Mutational analysis of a nanobody modelled against ribosomal protein eL31

Target, large ribosomal subunit protein eL31 from the TACK group of archaea: MSESKLDEIIFTVPLWKAYRTGRYRRAKKAILVLKEEILKRLKEDEGRIVIDQKLNQRIWARGIRKPPRKLLVKLRKQEDGKILVTLP

Starting nanobody (VHH): EVQLVESGGGVVQPGGSLRLSCAASGSTFIIDVAAWYRQAPGKQRELVALILSDGATYSADSVKGRFTISRVNAKDTVYLQMNSLRPEDTALYYCYMYLTGRRSYAPYWGQGTLVTVSS

In silico complex, binder last:
């Protein structure tokens, strides 16, 4: 993947693994699952994931117990090596 | 090796229609997301429309009601039907697909097809 060729990447991220934890921890787990899935897809172990505020709000929108089961995300790799994750 | 093959661009009068096609070639894969982007001279590339594997679609406000993204079941082809074309729709249109296979998840871009709406 070349940064100059690809300003952004859009794909869906399954978050259903968050539902394998206790219901009062699901939204926190969903954020961790999101980060893990993104790093696997990018094949980076050391990338720093920055989650946009609106995306975070979407994960918590129905309360701690009902994060979305999958999420469409947009990624941009920034100059400093950070990976910005937003809604499309 | 996957390649996206675009077709359907051209020159059309205002009010006219064009249908863009994008076909993915290669081994077995699933289209997770397919989308059309466009870039006019001097402007940033913008998302025009997208379609998910379950058939859900999105279109930018600037083209809503005029452009329709679709796909044919069991085919690796995505279409953009462009109706009521305006001069401001003139741009290079890029096909985008995020493809998933057994051990591969990757974005792919087409080379772009030019759409010119001449007044």
């Amino acid at each position: 993947m070349s940064e100059s060729k690809l300003d952004e990447i859009i794909f869906t991220v399954p978050l259903w693994k968050a539902y394998r934890t206790g219901r009062y921890r699901r939204a926190k787990k969903a954020i961790l699952v999101l980060k893990e899935e993104i790093l696997k897809r990018l094949k980076e172990d050391e990338g720093r994931i920055v989650i946009d505020q609106k995306l975070n709000q979407r994960i918590w929108a129905r309360g701690i117990r009902k994060p979305p089961r999958k999420l469409l995300v947009k990624l941009r790799k920034q100059e400093d090596g950070k990976i910005l994750v937003t809604l499309p | 090796e996957v390649q996206l093959v675009e077709s359907g661009g051209g020159v059309v009068q205002p009010g006219g229609s064009l249908r863009l096609s994008c076909a993915a070639s290669g081994s077995t894969f699933i289209i997770d997301v397919a989308a059309w982007y466009r870039q006019a001279p001097g402007k940033q590339r913008e998302l025009v429309a997208l379609i998910l594997s379950d058939g859900a679609t999105y279109s930018a406000d600037s083209v809503k009601g005029r452009f329709t993204i679709s796909r044919v079941n069991a085919k690796d082809t995505v279409y953009l039907q462009m109706n009521s074309l305006r001069p401001e729709d003139t741009a290079l249109y890029y096909c985008y697909m995020y493809l998933t296979g057994r051990r591969s998840y990757a974005p792919y871009w087409g080379q772009g097809t030019l759409v010119t709406v001449s007044s």

Residues were numbered sequentially along each chain, without an antibody numbering scheme. The site centred on the target strand comprising E8, I9, I10, F11 and T12, together with L72 on another strand, R41 on a helix and P88 in a loop. The nanobody approached it with all three CDRs and part of its framework. All structures and effects on binding reported here came from prediction, and none was measured in the laboratory. Each candidate was compared with its parent, the best design up to that point.

1. The predicted consequence of D32T, L52I, D54F and Y98N was greatly weakened binding. In the parent, D32 of CDR1 hydrogen-bonded to the backbone and side chain of target T12, and Y98 of CDR3 lay against target I9 and F11. In CDR2, L52 met target L72 and D54 grazed target K70. The candidate could not be placed reliably; losing the carboxylate or the aromatic ring was a plausible cause, but neither was isolated.

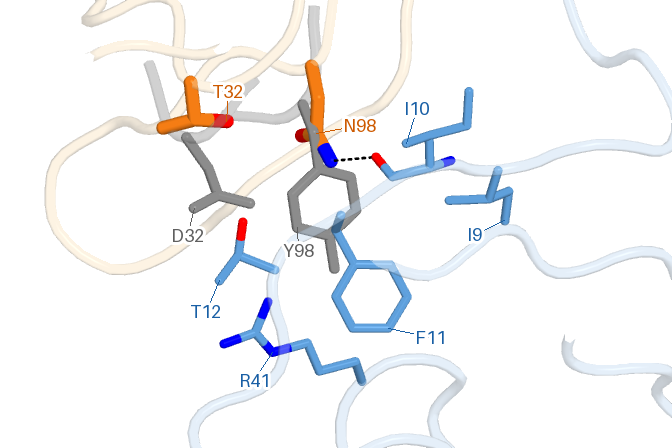
Y98N and D32T near target I9, I10, F11, T12 and R41, with old side chains in gray, new ones in orange and target residues in blue. The close-ups each come from a single predicted structure, whose polar contacts are dashed; only those that persist from model to model count as bonds in the text.

2. The L50I, P107Y variant was expected to bind more tightly than the parent. In CDR2, L50 had reached only target L72, whereas isoleucine also met I10 and P88. In CDR3, tyrosine rested on target I9 as proline had. The broader hydrophobic contact at position 50 was the likelier explanation, and the candidate became the parent.

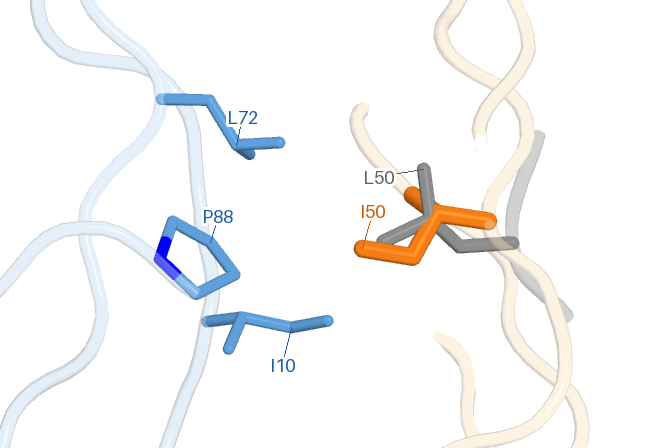
L50I beside target I10, L72 and P88.

3. Taken together, L52Q and T100I appeared neutral for predicted binding. Glutamine in CDR2 kept the leucine's contact with target L72 but not with T12, and binder V33 exchanged target I10 for L72. Position 100 in CDR3 made no lasting contact in either form. Position 52 thus seemed to accept a polar amide, whose methylene groups can still lie against a leucine. The parent was retained.

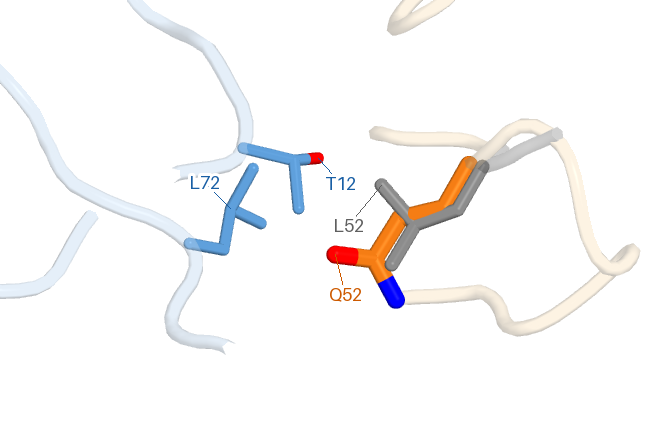
L52Q beside target T12 and L72.

4. Against the target, the form carrying D32N, V33T, A35D and Y107R was predicted to perform far worse than the parent. No dependable pose emerged. In CDR1, the mutations neutralized the partner of target T12, put a hydroxyl on the side chain that met I10 and F11, and placed a charge at the margin of I10. Arginine replaced the CDR3 ring lying on target I9. So much polarity probably suited this hydrophobic strand poorly.

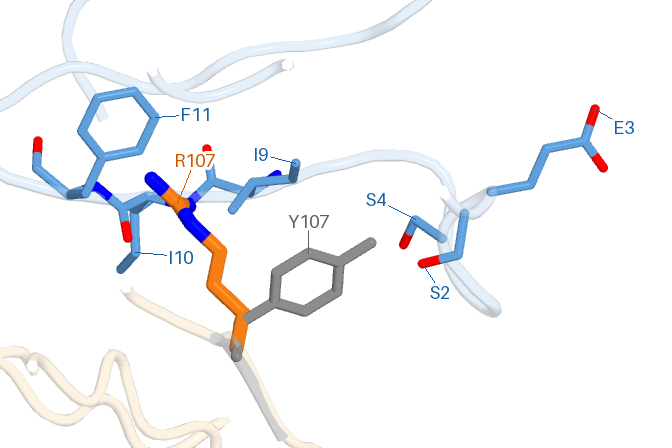
Y107R, superposed on the parent's pose, near target I9, I10, F11 and residues S2 to S4.

5. Combining D32F, V33T, Y96I and Y105D greatly weakened predicted binding. The model found no credible arrangement for the complex. Phenylalanine could not reproduce the hydrogen bonds of D32 to target T12, nor isoleucine the bond from Y96 in CDR3 to the backbone of target I10. Threonine again made position 33 more polar, and aspartate removed the CDR3 ring resting on target R41. These effects could not be separated.

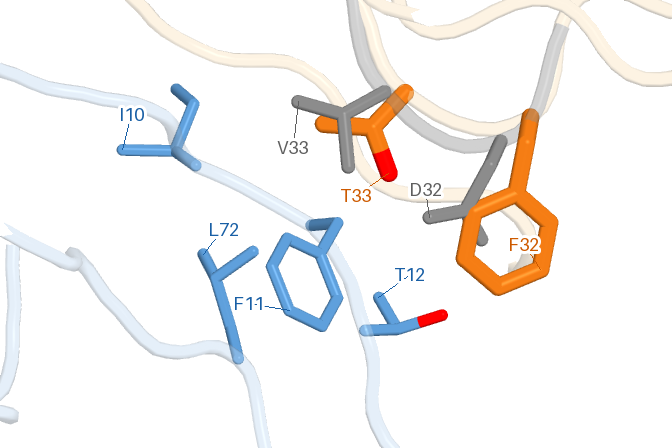
D32F and V33T, superposed on the parent's pose, near target I10, F11, T12 and L72.

6. The variant with I50W, Y58E, G101T and A106S was expected to bind more tightly than the parent. Tryptophan met the same target residues as isoleucine, I10, L72 and P88, and may have covered them more fully. Position 58 in CDR2 and positions 101 and 106 in CDR3 had no persistent contacts before or after. Elsewhere, binder Y37 moved its hydrogen bond to the backbone of target E8 and Y96 gained target I9, while V33 left target F11 and R45 left target L6. All four mutations were carried forward, none with individual credit.

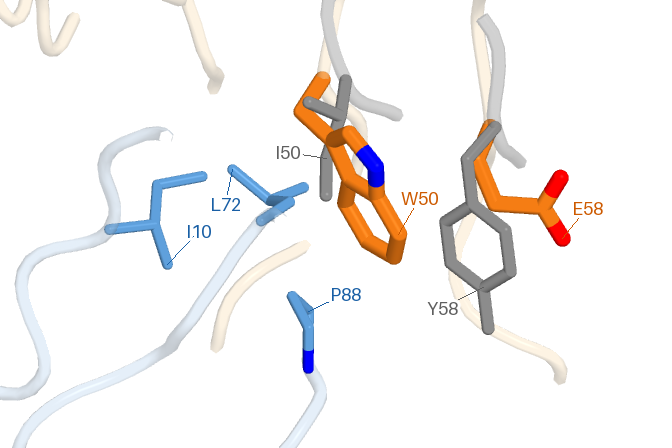
I50W and Y58E, with target I10, L72 and P88.

7. As a set, I30S, W50L, L52Q and Y105S appeared to disfavor binding in the prediction. Leucine at position 50 kept target L72 and P88 but lost I10, and serine scarcely reached target R41, on which tyrosine had rested. Glutamine still met L72, and position 30 in CDR1 stayed out of contact. The pose shifted, taking binder L47 off I10 and Y37 off the backbone of target E8. A new salt bridge between binder D54 and target K70 apparently did not compensate for the smaller side chains.

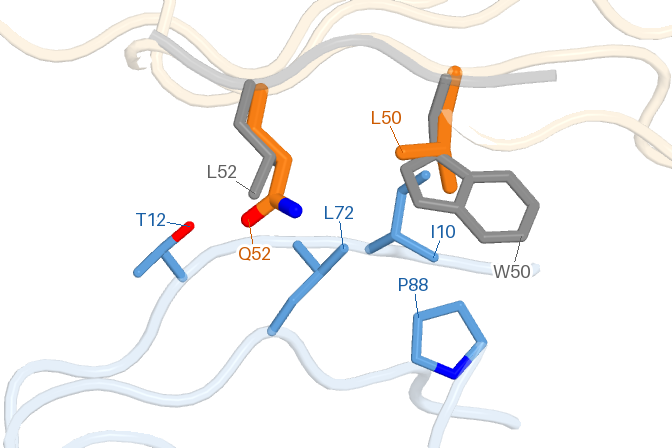
W50L and L52Q near target I10, T12, L72 and P88.

8. The D32K, Y96I form was predicted to perform far worse than the parent. Lysine put a long, positive hydrogen-bond donor where a short acceptor had engaged target T12. Isoleucine lacked both the hydroxyl that bonded to the backbone of target I10 and the ring that covered I9 and I10. The absence of a reliable pose suggested that at least one of these positions anchored the nanobody.

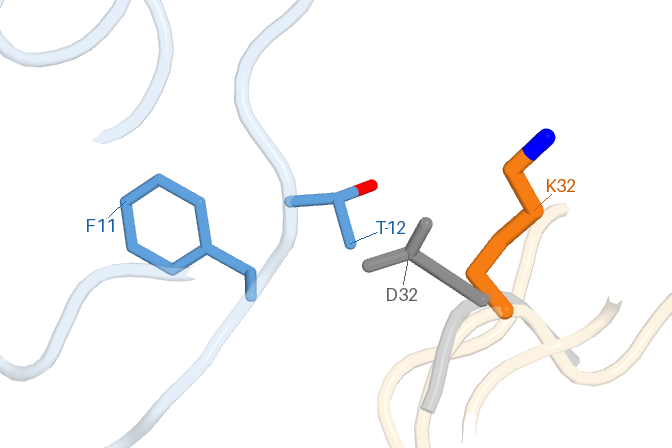
D32K, superposed on the parent's pose, beside target F11 and T12.

9. The computed consequence of L52Q and Y105E was essentially preserved binding. Glutamate formed a salt bridge with target R41 in place of the tyrosine's packing, and glutamine stayed against target L72. Binder V33 gained L72, while D32 kept its hydrogen bonds to target T12 but no longer packed against it. Charge pairing seemed a roughly even exchange for the ring, and the parent was kept.

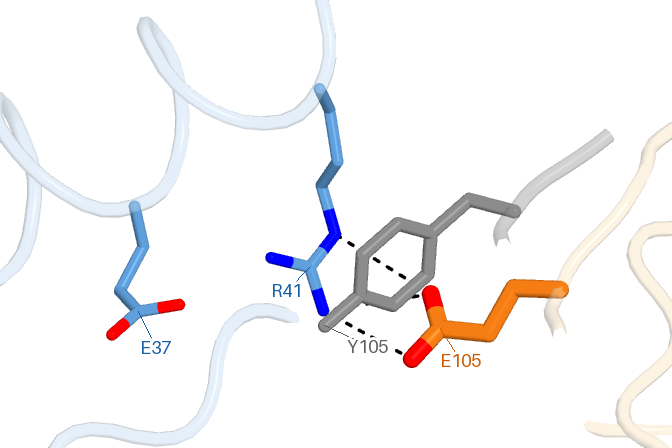
Y105E near target E37 and R41.

10. The variant bearing V33I, L52D, Y105R and Y107L was expected to bind far less tightly than the parent. It could not be positioned with confidence. Arginine would have faced the like charge of target R41, and aspartate would have set a charge against hydrophobic L72. The other mutations enlarged the side chain on target I10 and removed the ring on I9. The unsuitable charges offered one explanation, though not an isolated one.

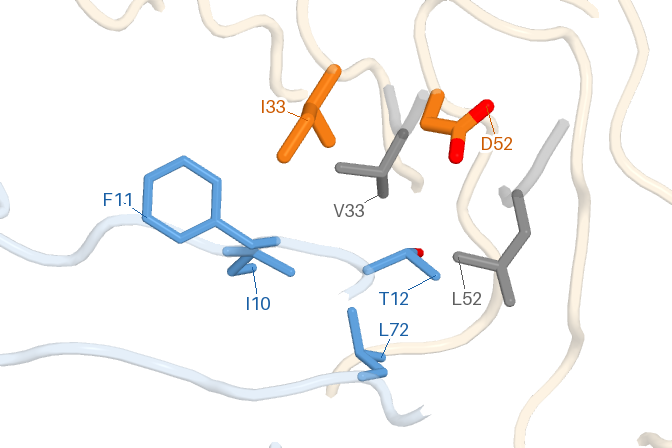
V33I and L52D near target I10, F11, T12 and L72.

11. Together, D32T, V33L, L52F and Y96G appeared strongly to disfavor predicted binding. Glycine removed the entire side chain that had covered target I9 and I10 and bonded to the strand's backbone, and threonine removed the carboxylate at target T12. Added bulk at positions 33 and 52, facing target I10 and L72, did not rescue the complex, whose geometry remained uncertain.

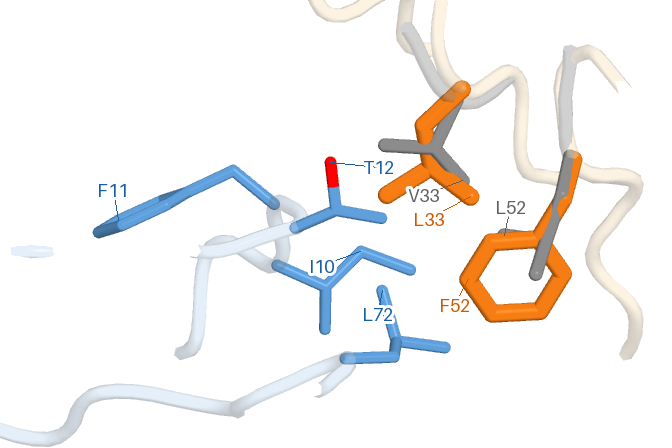
V33L and L52F, superposed on the parent's pose, near target I10, F11, T12 and L72.

12. The form with D32N, A35G, L52Q and Y105W performed far worse than the parent in the model. No trustworthy pose was obtained. L52Q had been tolerated before, which directed suspicion to the larger ring at target R41, the lost methyl near I10 and the amide at T12. Asparagine resembles aspartate in shape but replaces an accepting oxygen with a donor, which may have disrupted the hydrogen bonding.

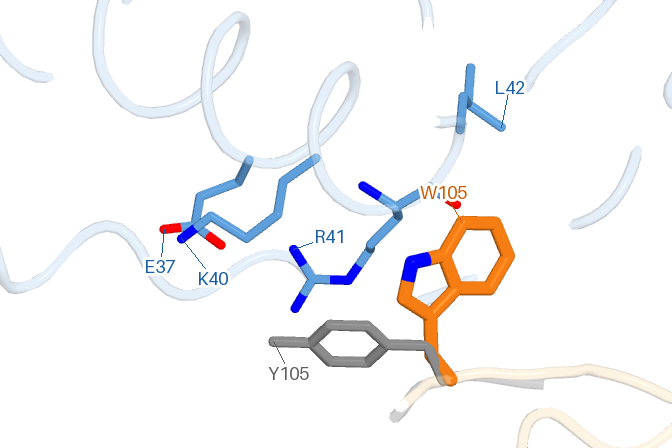
Y105W, superposed on the parent's pose, near target E37, K40, R41 and L42.

13. The predicted consequence of W50L, E58Y, Y98I and T101G was greatly weakened binding. The nanobody shifted, and leucine retained only P88 of the target patch that tryptophan had covered. Isoleucine at position 98 touched target I10 as well as the tyrosine's partner F11, while positions 58 and 101 remained out of contact. Binder D32 lost its hydrogen bond to the backbone of target T12 and paired with K70, and V33 moved from I10 to L72. The large rings at positions 50 and 98 may have helped keep the nanobody aligned.

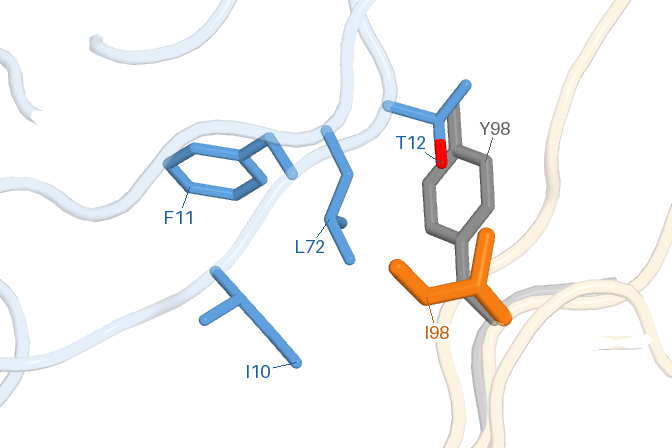
Y98I near target I10, F11, T12 and L72, with the parent superposed on the variant's pose.

14. The D32S, A35E, Y96L, Y107V variant was expected to bind far less tightly than the parent. Its placement was unreliable. Serine was probably too short to replace aspartate at target T12, and leucine could not hydrogen-bond to the backbone of I10. Glutamate added bulk and charge beside I10, while valine offered I9 less surface than tyrosine had. Again, positions 32 and 96 had changed together.

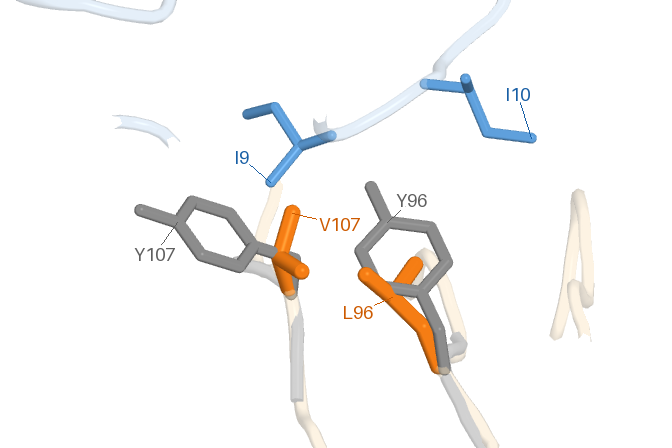
Y107V and Y96L, superposed on the parent's pose, beside target I9 and I10.

15. As a pair, R103Y and S104R appeared neutral for computed binding. Neither CDR3 position had held a stable contact. The new arginine approached the like charge of target K43, while binder D54 gained a salt bridge with target K70. These effects may have offset each other or simply been small, and the parent was unchanged.

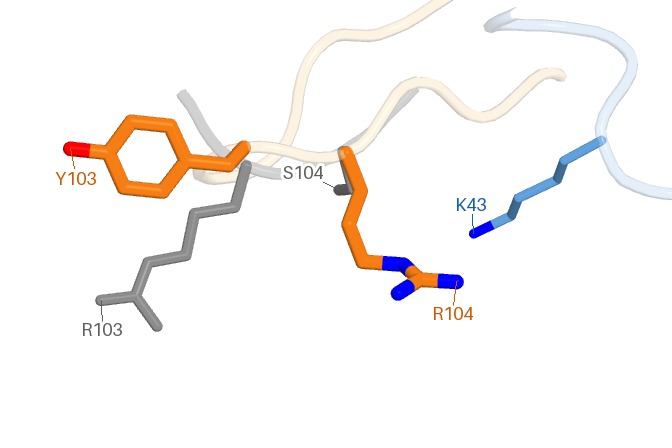
S104R and R103Y, with target K43.

16. The form carrying L52Q, D54N, Y105E and Y107P was predicted to perform better than the parent. Glutamate again paired with target R41, and glutamine and binder V33 met target L72. The restored proline lay on target I9 as tyrosine had, and asparagine gave up the aspartate's marginal contact with K70. Because L52Q and Y105E alone had been neutral in candidate 9, the gain presumably required D54N, Y107P or both. Proline may have stiffened CDR3, but the contacts did not settle the question. This candidate became the parent.

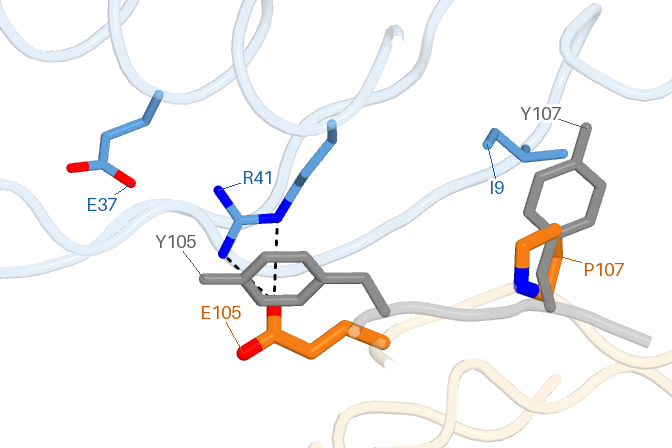
Y107P and Y105E near target I9, E37 and R41.

17. Introducing R103Y and S104R into the new parent left predicted binding about the same. Neither position engaged the target before or after, and this time the arginine was not close to K43. This stretch of CDR3 seemed to contribute little to the interface, and the mutations were not adopted.

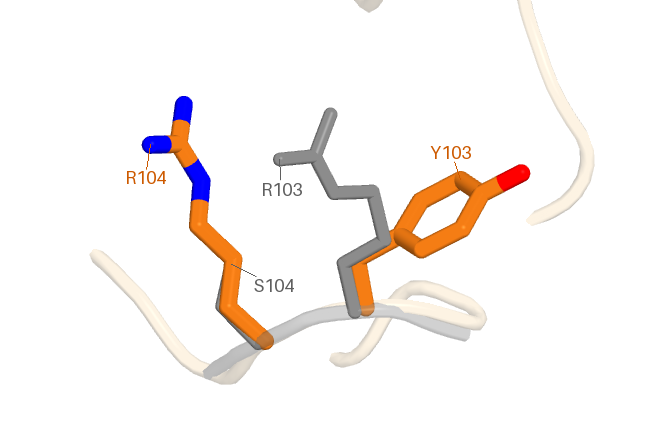
R103Y and S104R, with no target residue near enough to be drawn.

18. The I30S, S53G variant was expected to bind about as well as the parent. Position 30 in CDR1 and position 53 in CDR2 had no sustained target contact in either form, so shrinking them presumably cost no interface. The parent was retained.

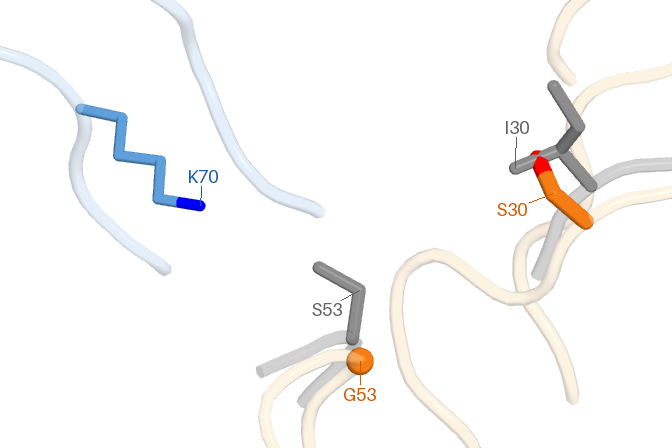
S53G and I30S, with target K70.

19. In combination, V33I, Y96G, Y98S and P107G appeared strongly to disfavor predicted binding. The mutations stripped CDR3 of the rings lying on target I9, I10 and F11, along with the hydrogen bond to the I10 backbone, and enlarged the side chain facing I10 and L72. The new glycines probably also loosened the loop. No convincing pose remained.

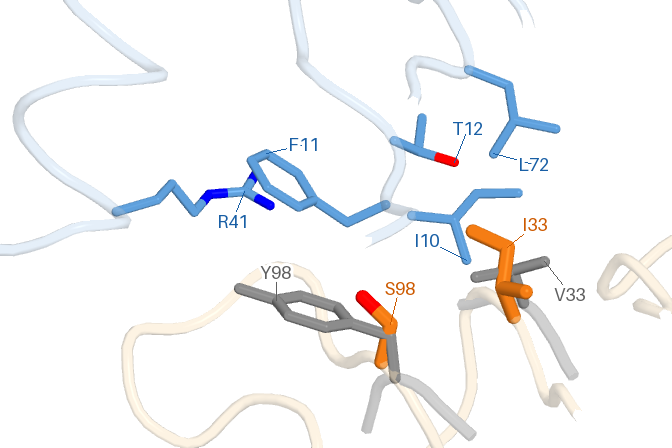
V33I and Y98S near target I10, F11, T12, R41 and L72.

Candidate 16 was the best design overall, differing from the start by L50W, L52Q, D54N, Y58E, G101T, Y105E and A106S. It was predicted to bind far better than the starting nanobody, although its interface was modelled with only moderate confidence.

Final sequence: EVQLVESGGGVVQPGGSLRLSCAASGSTFIIDVAAWYRQAPGKQRELVAWIQSNGATESADSVKGRFTISRVNAKDTVYLQMNSLRPEDTALYYCYMYLTTRRSESPYWGQGTLVTVSS

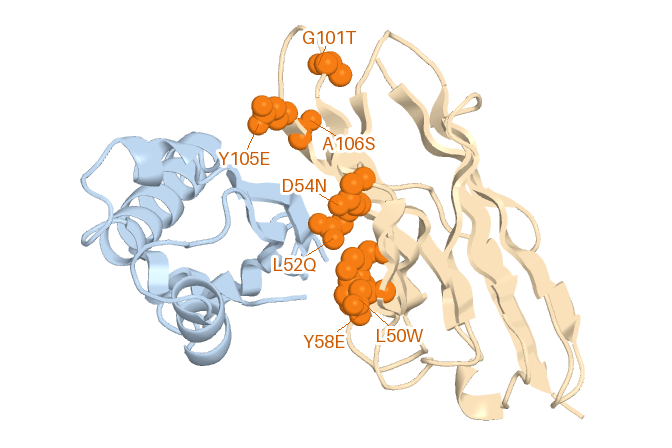
The final complex, with the target in pale blue, the nanobody in pale orange and side chains differing from the start as orange spheres.

The predictions favored a binder that hydrogen-bonded along the target strand from E8 to T12 and covered its hydrophobic side chains. Binder Y37 engaged the backbone of E8, Y96 that of I10, and D32 both the backbone and side chain of T12. Every candidate that replaced D32 or Y96 lost its reliable pose, although none changed either residue alone. The hydrophobic cover came from a compact V33 on target I10 and L72, from Y98 on F11, and from Y96 and P107 on I9, where tyrosine at position 107 also served. Target I10 and P88 were best met by a large hydrophobic side chain at position 50, tryptophan in the best design, supported by framework L47.

At the margins, position 52 accepted leucine or glutamine against target L72, and position 105 accepted tyrosine or glutamate against R41. Positions 30, 53, 100, 103 and 104 tolerated the substitutions tried without evident benefit. With the caution that mutations were always combined, the predictions argued against removing the hydrogen-bonding groups along the strand, shrinking the aromatic side chains at positions 50, 96 and 98, altering V33, placing charges against target I9, I10 or L72, and presenting a positive residue to R41.